# Varying a minibinder against RuvC

The target is the crossover junction endodeoxyribonuclease RuvC from Bacillales.

Target sequence: MTETAKTTKSKPQLYAGLDLSLTSPGFAIISVDQNSEGHRIPSLVEVSVIKTDTSETQPLRYEVIEAHALLFFRKYTGLTAIIREVWPPSRNYAQNDKLHGAWSAVDRALSRLGLAVTENLTPSTVKKTVAGKGTAEKLEVAAAVSRILRLEDRKWAPGYDDSDACAVALAYLIRDGLIDVR

Starting minibinder: MTLLELYQRIAAKGEASNMSKAAKRIVEALIRIAKEEGRTSFADDPNLVRVERVGKRILERYLER

A model of the two together, with the target as the first chain:
Amino acid sequence: MTETAKTTKSKPQLYAGLDLSLTSPGFAIISVDQNSEGHRIPSLVEVSVIKTDTSETQPLRYEVIEAHALLFFRKYTGLTAIIREVWPPSRNYAQNDKLHGAWSAVDRALSRLGLAVTENLTPSTVKKTVAGKGTAEKLEVAAAVSRILRLEDRKWAPGYDDSDACAVALAYLIRDGLIDVR
Amino acid sequence: MTLLELYQRIAAKGEASNMSKAAKRIVEALIRIAKEEGRTSFADDPNLVRVERVGKRILERYLER
């Protein structure tokens, strides 16, 4: 039954993962493409982490995040989904304010580009889906991301915000059955 | 003053290493885009204009100190 020819191949689908904070927002683009055996394989296209300057005012830090998001996403014209990791509100008003400000900065950049966040995942869902347990540590998540993307030699950023951004997109893909993880 | 002139003045003062990594990346990305696209201006791209304003504001703050 190997004689059936594949006459059409879908172009790769692109997914963005967002791990947002005022201090160290991370963005990732994951492609999904079929290999020669028809398996849907994820690959890292681009990942970026910035650290904003804690000595600057919060509004300027938000502007920096927005500018960085504009620079990162302007080259992507066909994202299938944009997934953000979301935390439930805490009693720490200042922390919620900083987090939601960072979300807004990225939302504004995406909106200027005709894009929008399309999916939300909780941290526990991301950890459970990618690393097998909702309490997984950052190193465990990073190790799972490296295995899934076949990047075992890659050195992630010290705070793992880049691998965390990848994990957000991968969790969505795994949960929704969009990739054939090995 | 242009974004490039601002960046060159900060570099001449030996202060480019004191800029945050995020600030450097924004400024350097704009310089790279201008070079690659043969631009003298970002006026025809409203999103790049916005990024340029942020970059200039960051650089002006470093020159004030």

All structures here, and all verdicts on whether a change helps, harms or preserves binding, are computed rather than measured.

1. Suppose the binder takes three replacements: Ile26 to Phe, Ile33 to Arg and Leu48 to Asp. Would that upgrade predicted binding? Result: No, a large downgrade. In the starting design, Ile26 rests against the target's Val64, Ala67 and Leu71, and Leu48 against its Arg74. The variant cannot be placed reliably, so crowding by the ring or lost nonpolar contact is only a guess. The starting design remains the parent, the best so far and the base for the next variant.

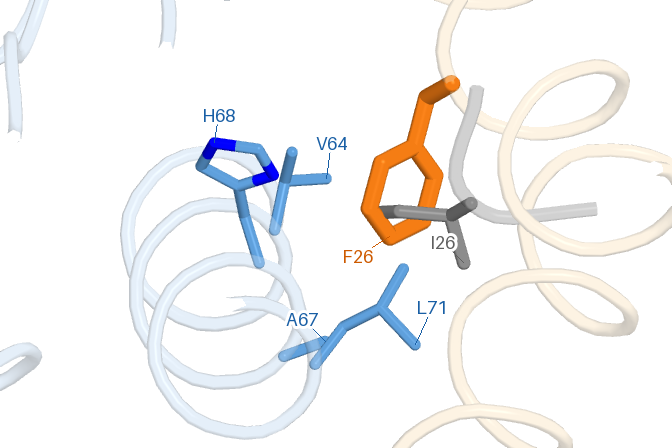
Ile26 to Phe, with the old side chain gray, the new one orange, and target Val64, Ala67, His68 and Leu71 blue. Dashes in these pictures mark polar contacts in a single prediction; a bond that most other predictions lack is treated as absent in the text.

2. Is changing Arg25 to Tyr, Arg50 to Lys and Arg57 to Met deleterious to modelled binding? Result: No, it is about neutral. Position 25 trades hydrogen bonds with target Ser48 and the Val49 backbone for packing against target Ile50, His68 and Leu71. Lys50 keeps the salt bridge to target Glu66. Met57 loses the one to target Glu63, while binder Arg65 gains one to target Asp53. Gains and losses may cancel, and the parent stays.

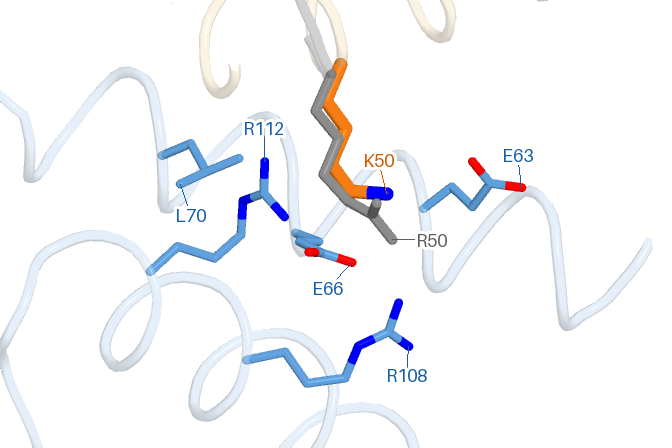
Arg50 to Lys, with target Glu66, Leu70, Arg108 and Arg112.

3. What should we expect Ala22 to Val, Glu37 to Gln and Asn47 to Asp to do to binding strength, if anything? Result: Probably weaken it greatly. Val22 keeps target Ile50 and reaches target Val64, but binder Ile26 loses its own contact there. Position 47 moves from target Leu70 to Leu113, and position 37 gives up a faint touch on target Arg74. These modest changes do not readily explain so large a drop. Nothing is kept.

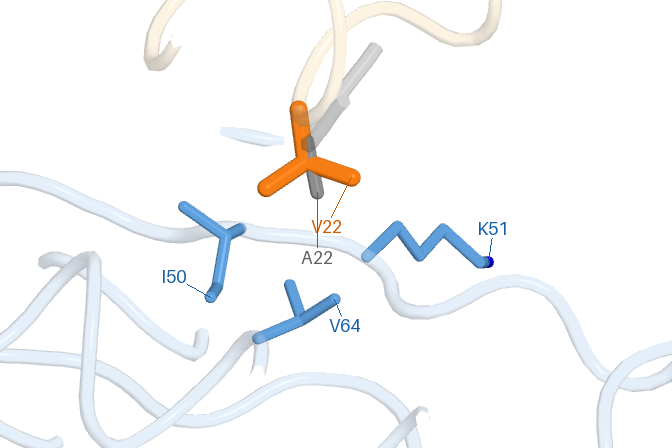
Ala22 to Val, with target Ile50, Lys51 and Val64.

4. Are Ala22 to Trp, Asp45 to Trp and Asn47 to Trp expected to increase affinity? Result: No; a large decrease is expected. In the parent, Ala22 meets target Ile50, Asp45 forms a salt bridge with target Arg74, and Asn47 lies against target Leu70. Three bulky rings may not fit, and Trp cannot replace the charge, but there is no trustworthy model of the complex to check. The parent stands.

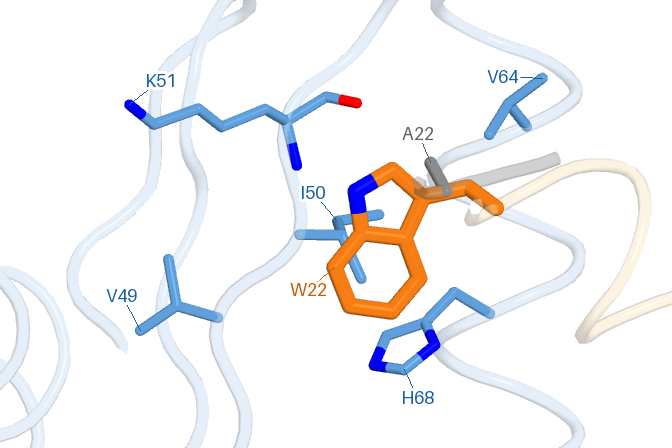
Ala22 to Trp, with target Ile50, Lys51, Val64 and His68.

5. Is predicted binding enhanced by Ala22 to Met, Arg25 to Gln and Ile26 to Val? Result: No, diminished. Met22 reaches the target's Thr52, Asp53, Glu56, Leu60 and Val64, and Gln25 hydrogen bonds to its Lys51 backbone. However, the shorter Val26 loses target Ala67 and Leu71, and binder Ala29 also leaves Leu71, although binder Ile33 picks it up. The added contacts may not repay the lost packing on the target helix, and the variant is dropped.

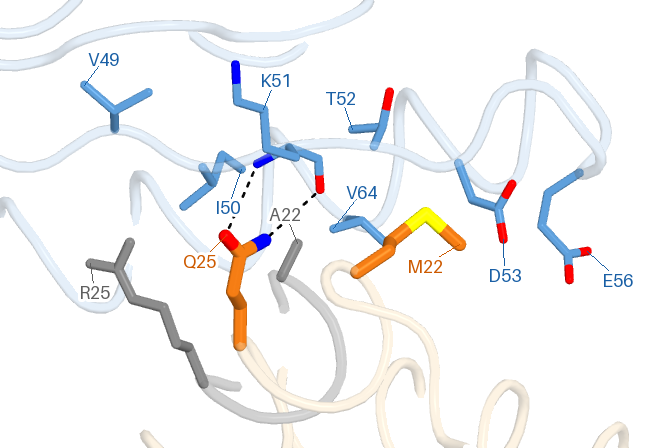
Ala22 to Met and Arg25 to Gln, with target Ile50, Lys51, Asp53, Glu56 and Val64.

6. Suppose we change Ala16 to Pro, Ser20 to His and Arg25 to Glu. Would that upgrade computed binding? Result: Yes, an upgrade. The replaced residues do little directly: Pro16 has no lasting contact, His20 leaves target Asp53, and Glu25 forfeits the arginine's hydrogen bonds. Nearby, though, binder Ser17 gains a hydrogen bond to target Asp53, and binder Asn18 settles against target Lys51 and Thr52. Proline may stiffen the binder's loop helpfully, but no replacement is tested alone. All three enter the new parent.

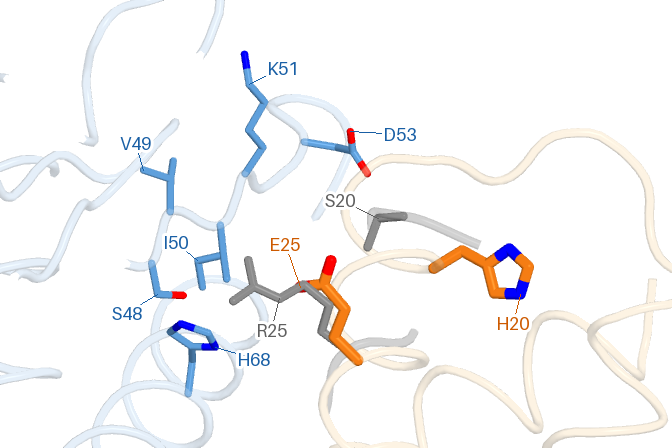
Arg25 to Glu and Ser20 to His, with target Ser48, Val49, Ile50 and Asp53.

7. Are Asn18 to Leu, Leu30 to Val and Arg61 to Gln deleterious to predicted binding? Result: Yes, severely. Asn18 lies along target Lys51 to Asp53 and hydrogen bonds to Asp53, whereas nonpolar Leu18 holds none of these. Gln61 loses the salt bridge to target Glu56. The binder shifts, and Val30 meets target Leu70. Losing two polar attachments to the same target loop is a plausible cause. The parent is unchanged.

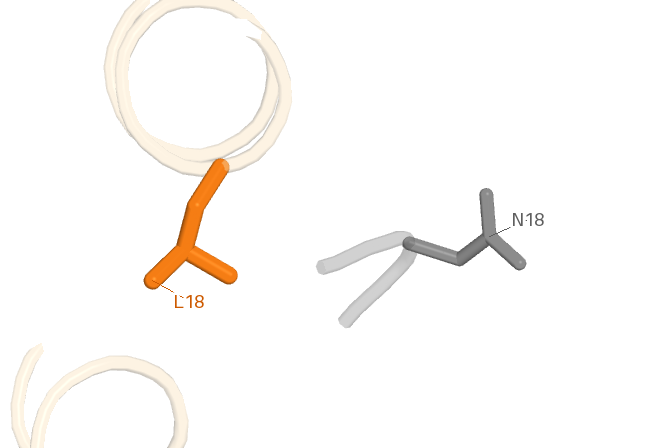
Asn18 to Leu, with the parent overlaid on the variant and no target residue in view.

8. What would Pro46 to Ser, Leu48 to Met and Arg57 to Gln be expected to do to binding? Result: Probably weaken it sharply. Met48 only grazes target Arg74, which Leu48 packs against. Gln57 loses the salt bridge to target Glu63, and Ser46 loses a slight contact with target Arg112. The binder sits differently altogether, so these losses could be causes or consequences. None of the replacements is carried forward.

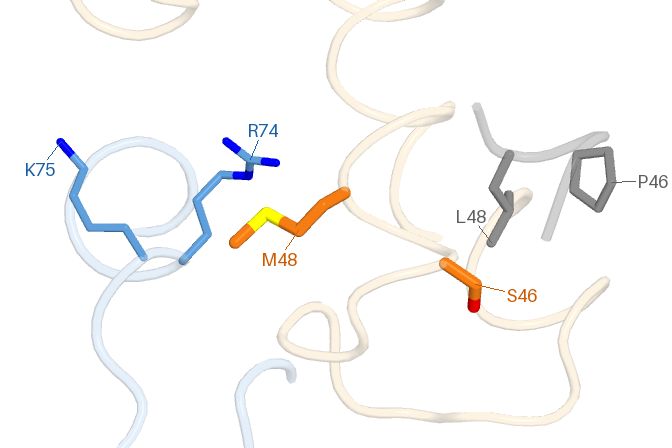
Leu48 to Met and Pro46 to Ser, parent overlaid on variant, with target Arg74 and Lys75.

9. Are Val51 to Thr, Val54 to Gly and Ile58 to Val expected to increase affinity? Result: No; a steep decrease is expected. All three lie along the binder's third helix. Val54 covers target Glu63, Val64 and Ala67, while glycine merely brushes Glu63. The more polar Thr51 loses target Leu70, though Val58 keeps target Leu60 and adds Val64. Thinner nonpolar packing and glycine's tendency to loosen helices may both contribute. The parent stays.

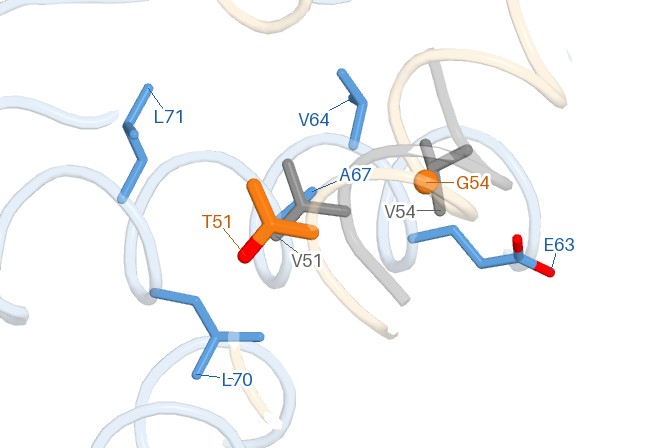
Val51 to Thr and Val54 to Gly, with target Glu63, Val64, Ala67, Leu70 and Leu71.

10. Is modelled binding enhanced by Lys24 to Leu, Glu25 to Arg and Gly55 to Ala? Result: No, diminished. Arg25 recovers its hydrogen bonds to target Ser48 and Val49, while positions 24 and 55 still have no lasting target contact. Meanwhile binder Ala29 loses target Leu71, and binder Arg39 approaches the like-charged target Arg74. Those costs, or effects within the binder, may outweigh the restored bonds. The parent, with Glu25, is retained.

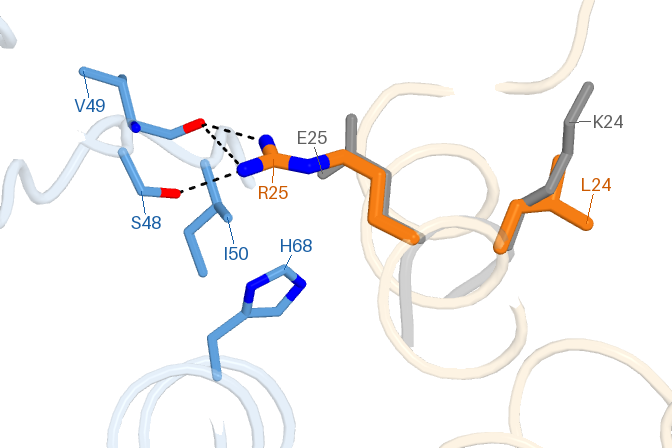
Glu25 to Arg and Lys24 to Leu, with target Ser48, Val49, Ile50 and His68.

11. Suppose the variant carries Ile10 to Val, Ala29 to Glu and Lys35 to Glu. Would that upgrade predicted binding? Result: Yes, an upgrade. Only position 29 touches the target, lying against its Leu71 both before and after. Binder Ser17 switches its hydrogen bond from target Asp53 to Ser55, and binder Met19 loses a backbone bond to that same Asp53. The contacts offer no clear explanation, though a more negative second helix may suit target Arg74. This variant becomes the parent.

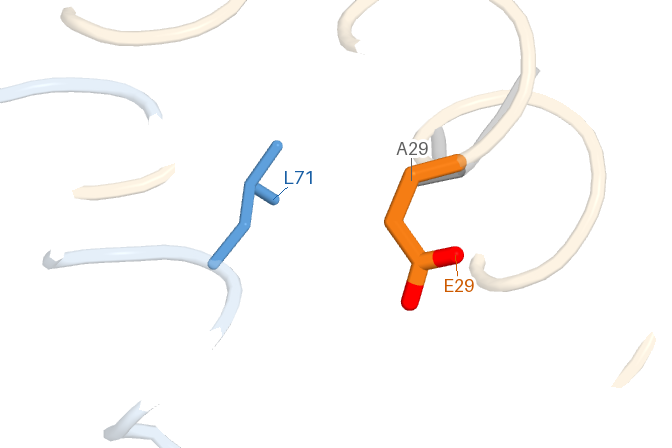
Ala29 to Glu, with target Leu71.

12. Are Leu48 to Tyr, Val51 to Phe and Arg57 to Lys deleterious to computed binding? Result: Yes, strongly. Val51 nestles among target Ala67, Leu70 and Leu71, but Phe51 only skims the target, and the binder adopts another placement. Tyr48 adds a hydrogen bond to target Arg74, while Lys57 loses target Leu60 and Glu63 despite keeping its charge. One reading is that the rings are too large for this closely fitted face. The variant is set aside.

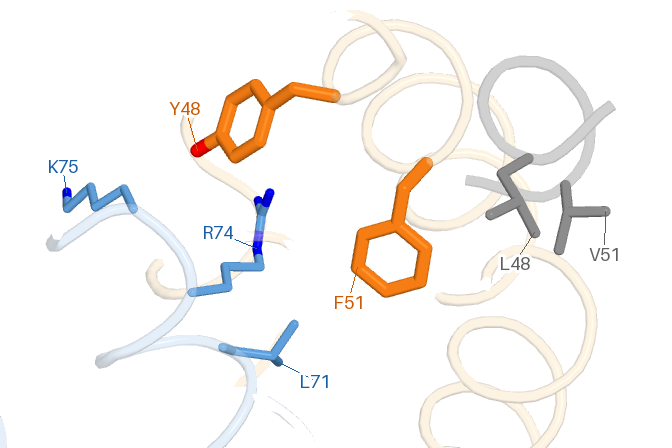
Val51 to Phe and Leu48 to Tyr, parent overlaid on variant, with target Leu71, Arg74 and Lys75.

13. What effect on binding, if any, is expected from Leu30 to Ala, Ile33 to Ala and Asp45 to Trp? Result: Probably a major weakening. In the parent, Ile33 leans on target Arg74, Asp45 pairs with its charge, and Leu30 lightly touches target Leu71. The variant yields no dependable bound structure. It may strip partners from target Arg74 or undermine the binder's own packing. The parent continues.

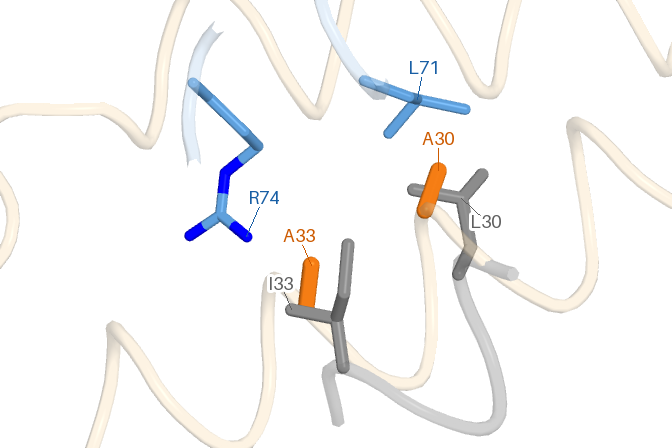
Ile33 to Ala and Leu30 to Ala, with target Leu71 and Arg74.

14. Are Ser17 to Tyr, Pro46 to Glu and Arg50 to Gln expected to raise affinity? Result: No; a large fall is expected. The parent's Ser17 hydrogen bonds to target Ser55, its Pro46 grazes target Arg112, and its Arg50 forms a salt bridge with target Glu66. Glutamine cannot keep that charge pair, and tyrosine may crowd the loop, but the variant's placement is too uncertain to show a cause. Nothing carries over.

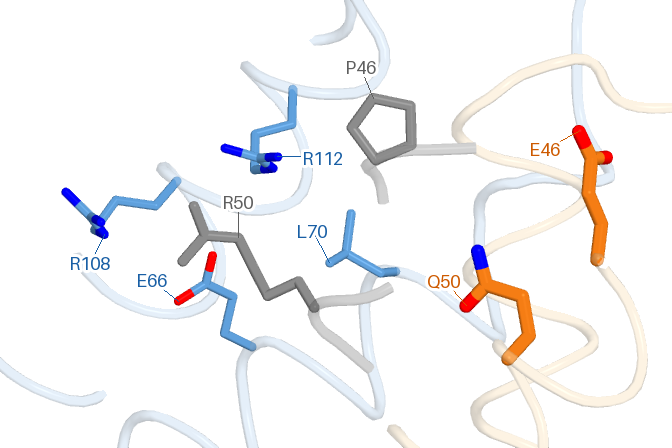
Arg50 to Gln and Pro46 to Glu, variant overlaid on parent, with target Glu66, Leu70, Arg108 and Arg112.

15. Is predicted binding enhanced by Met19 to Val, Arg57 to Glu and Arg61 to Asn? Result: No, greatly diminished. The long, flexible Met19 touches the target's Thr52, Asp53, Glu56, Leu60, Arg61 and Val64, and valine holds none of them. Glu57 puts a like charge beside target Glu63 in place of a salt bridge. Asn61 loses the bridge to target Glu56, although binder Arg65 takes it over. Lost packing and repulsion probably add up, and the parent stays.

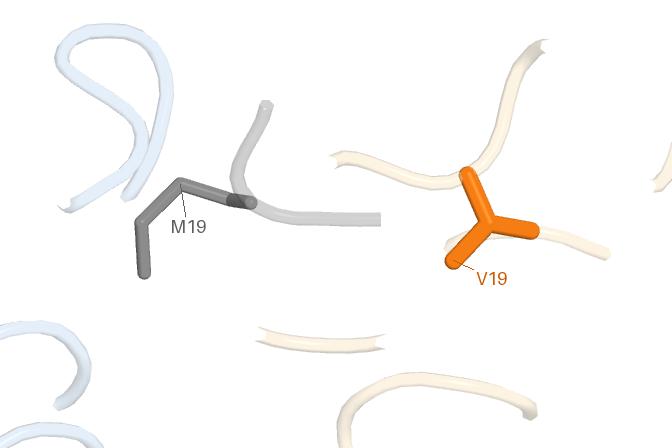
Met19 to Val, with the parent overlaid on the variant and no target residue in view.

16. Suppose we change Arg50 to Gln, Val54 to Ala and Ile58 to Lys. Would that upgrade modelled binding? Result: No, a large downgrade. Gln50 exchanges its salt bridge for hydrogen bonds to target Glu66 and Arg112, and Ala54 loses target Val64. Lys58 leaves target Leu60 to pair with target Glu56, which binder Arg61 releases. The new polar contacts seem a poor substitute for nonpolar packing, and the parent is kept.

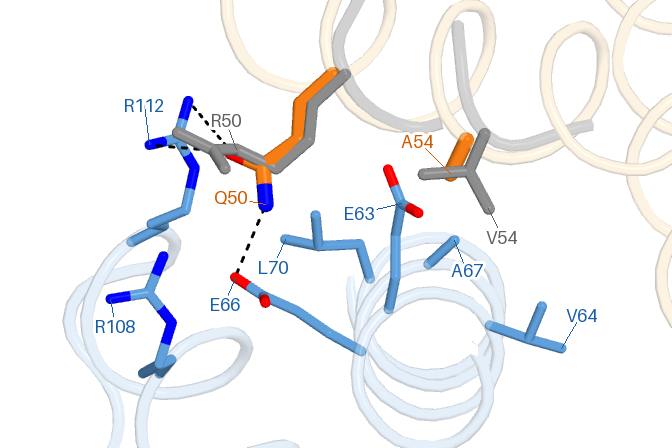
Arg50 to Gln and Val54 to Ala, with target Glu63, Val64, Glu66 and Arg112.

The best design is variant 11, predicted to bind far better than the start. It carries Ala16 to Pro, Ser20 to His and Arg25 to Glu from variant 6, plus Ile10 to Val, Ala29 to Glu and Lys35 to Glu.

Final sequence: MTLLELYQRVAAKGEPSNMHKAAKEIVEELIRIAEEEGRTSFADDPNLVRVERVGKRILERYLER

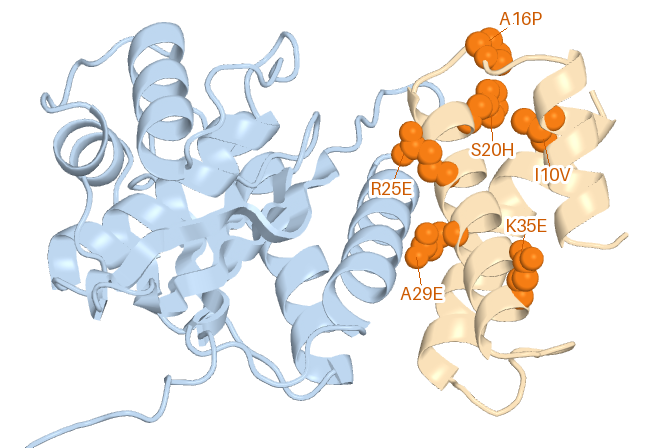
The whole final complex, target pale blue and binder pale orange, with side chains that differ from the start as orange spheres.

What does this target want from a binder? Since replacements come in groups, the preferences at single positions are inferences. The predictions favor a nonpolar center, with binder Ile26, Val51, Val54 and Ile58 covering the target's Leu60, Val64, Ala67, Leu70 and Leu71. At the target loop from Lys51 to Glu56, they favor small hydrogen-bonding side chains, binder Ser17 and Asn18, beside the long nonpolar Met19.

Around the edge they favor complementary charges. Binder Arg50, Arg57 and Arg61 pair with target Glu66, Glu63 and Glu56 respectively, although variant 2 tolerates Lys50 and Met57. Target Arg74 takes salt bridges from binder Glu37 and Asp45, and packing from binder Ile33 and Leu48. Both improved variants also add negative charge to the binder's second helix while leaving the central nonpolar residues unchanged.

The predictions disfavor variants that put bulky rings at binder positions 22, 26, 45 or 51, shrink Met19 or Val54, make Asn18 nonpolar, or set an acid opposite target Glu63. Nor do they reliably reward an extra hydrogen bond or salt bridge when packing is lost alongside it.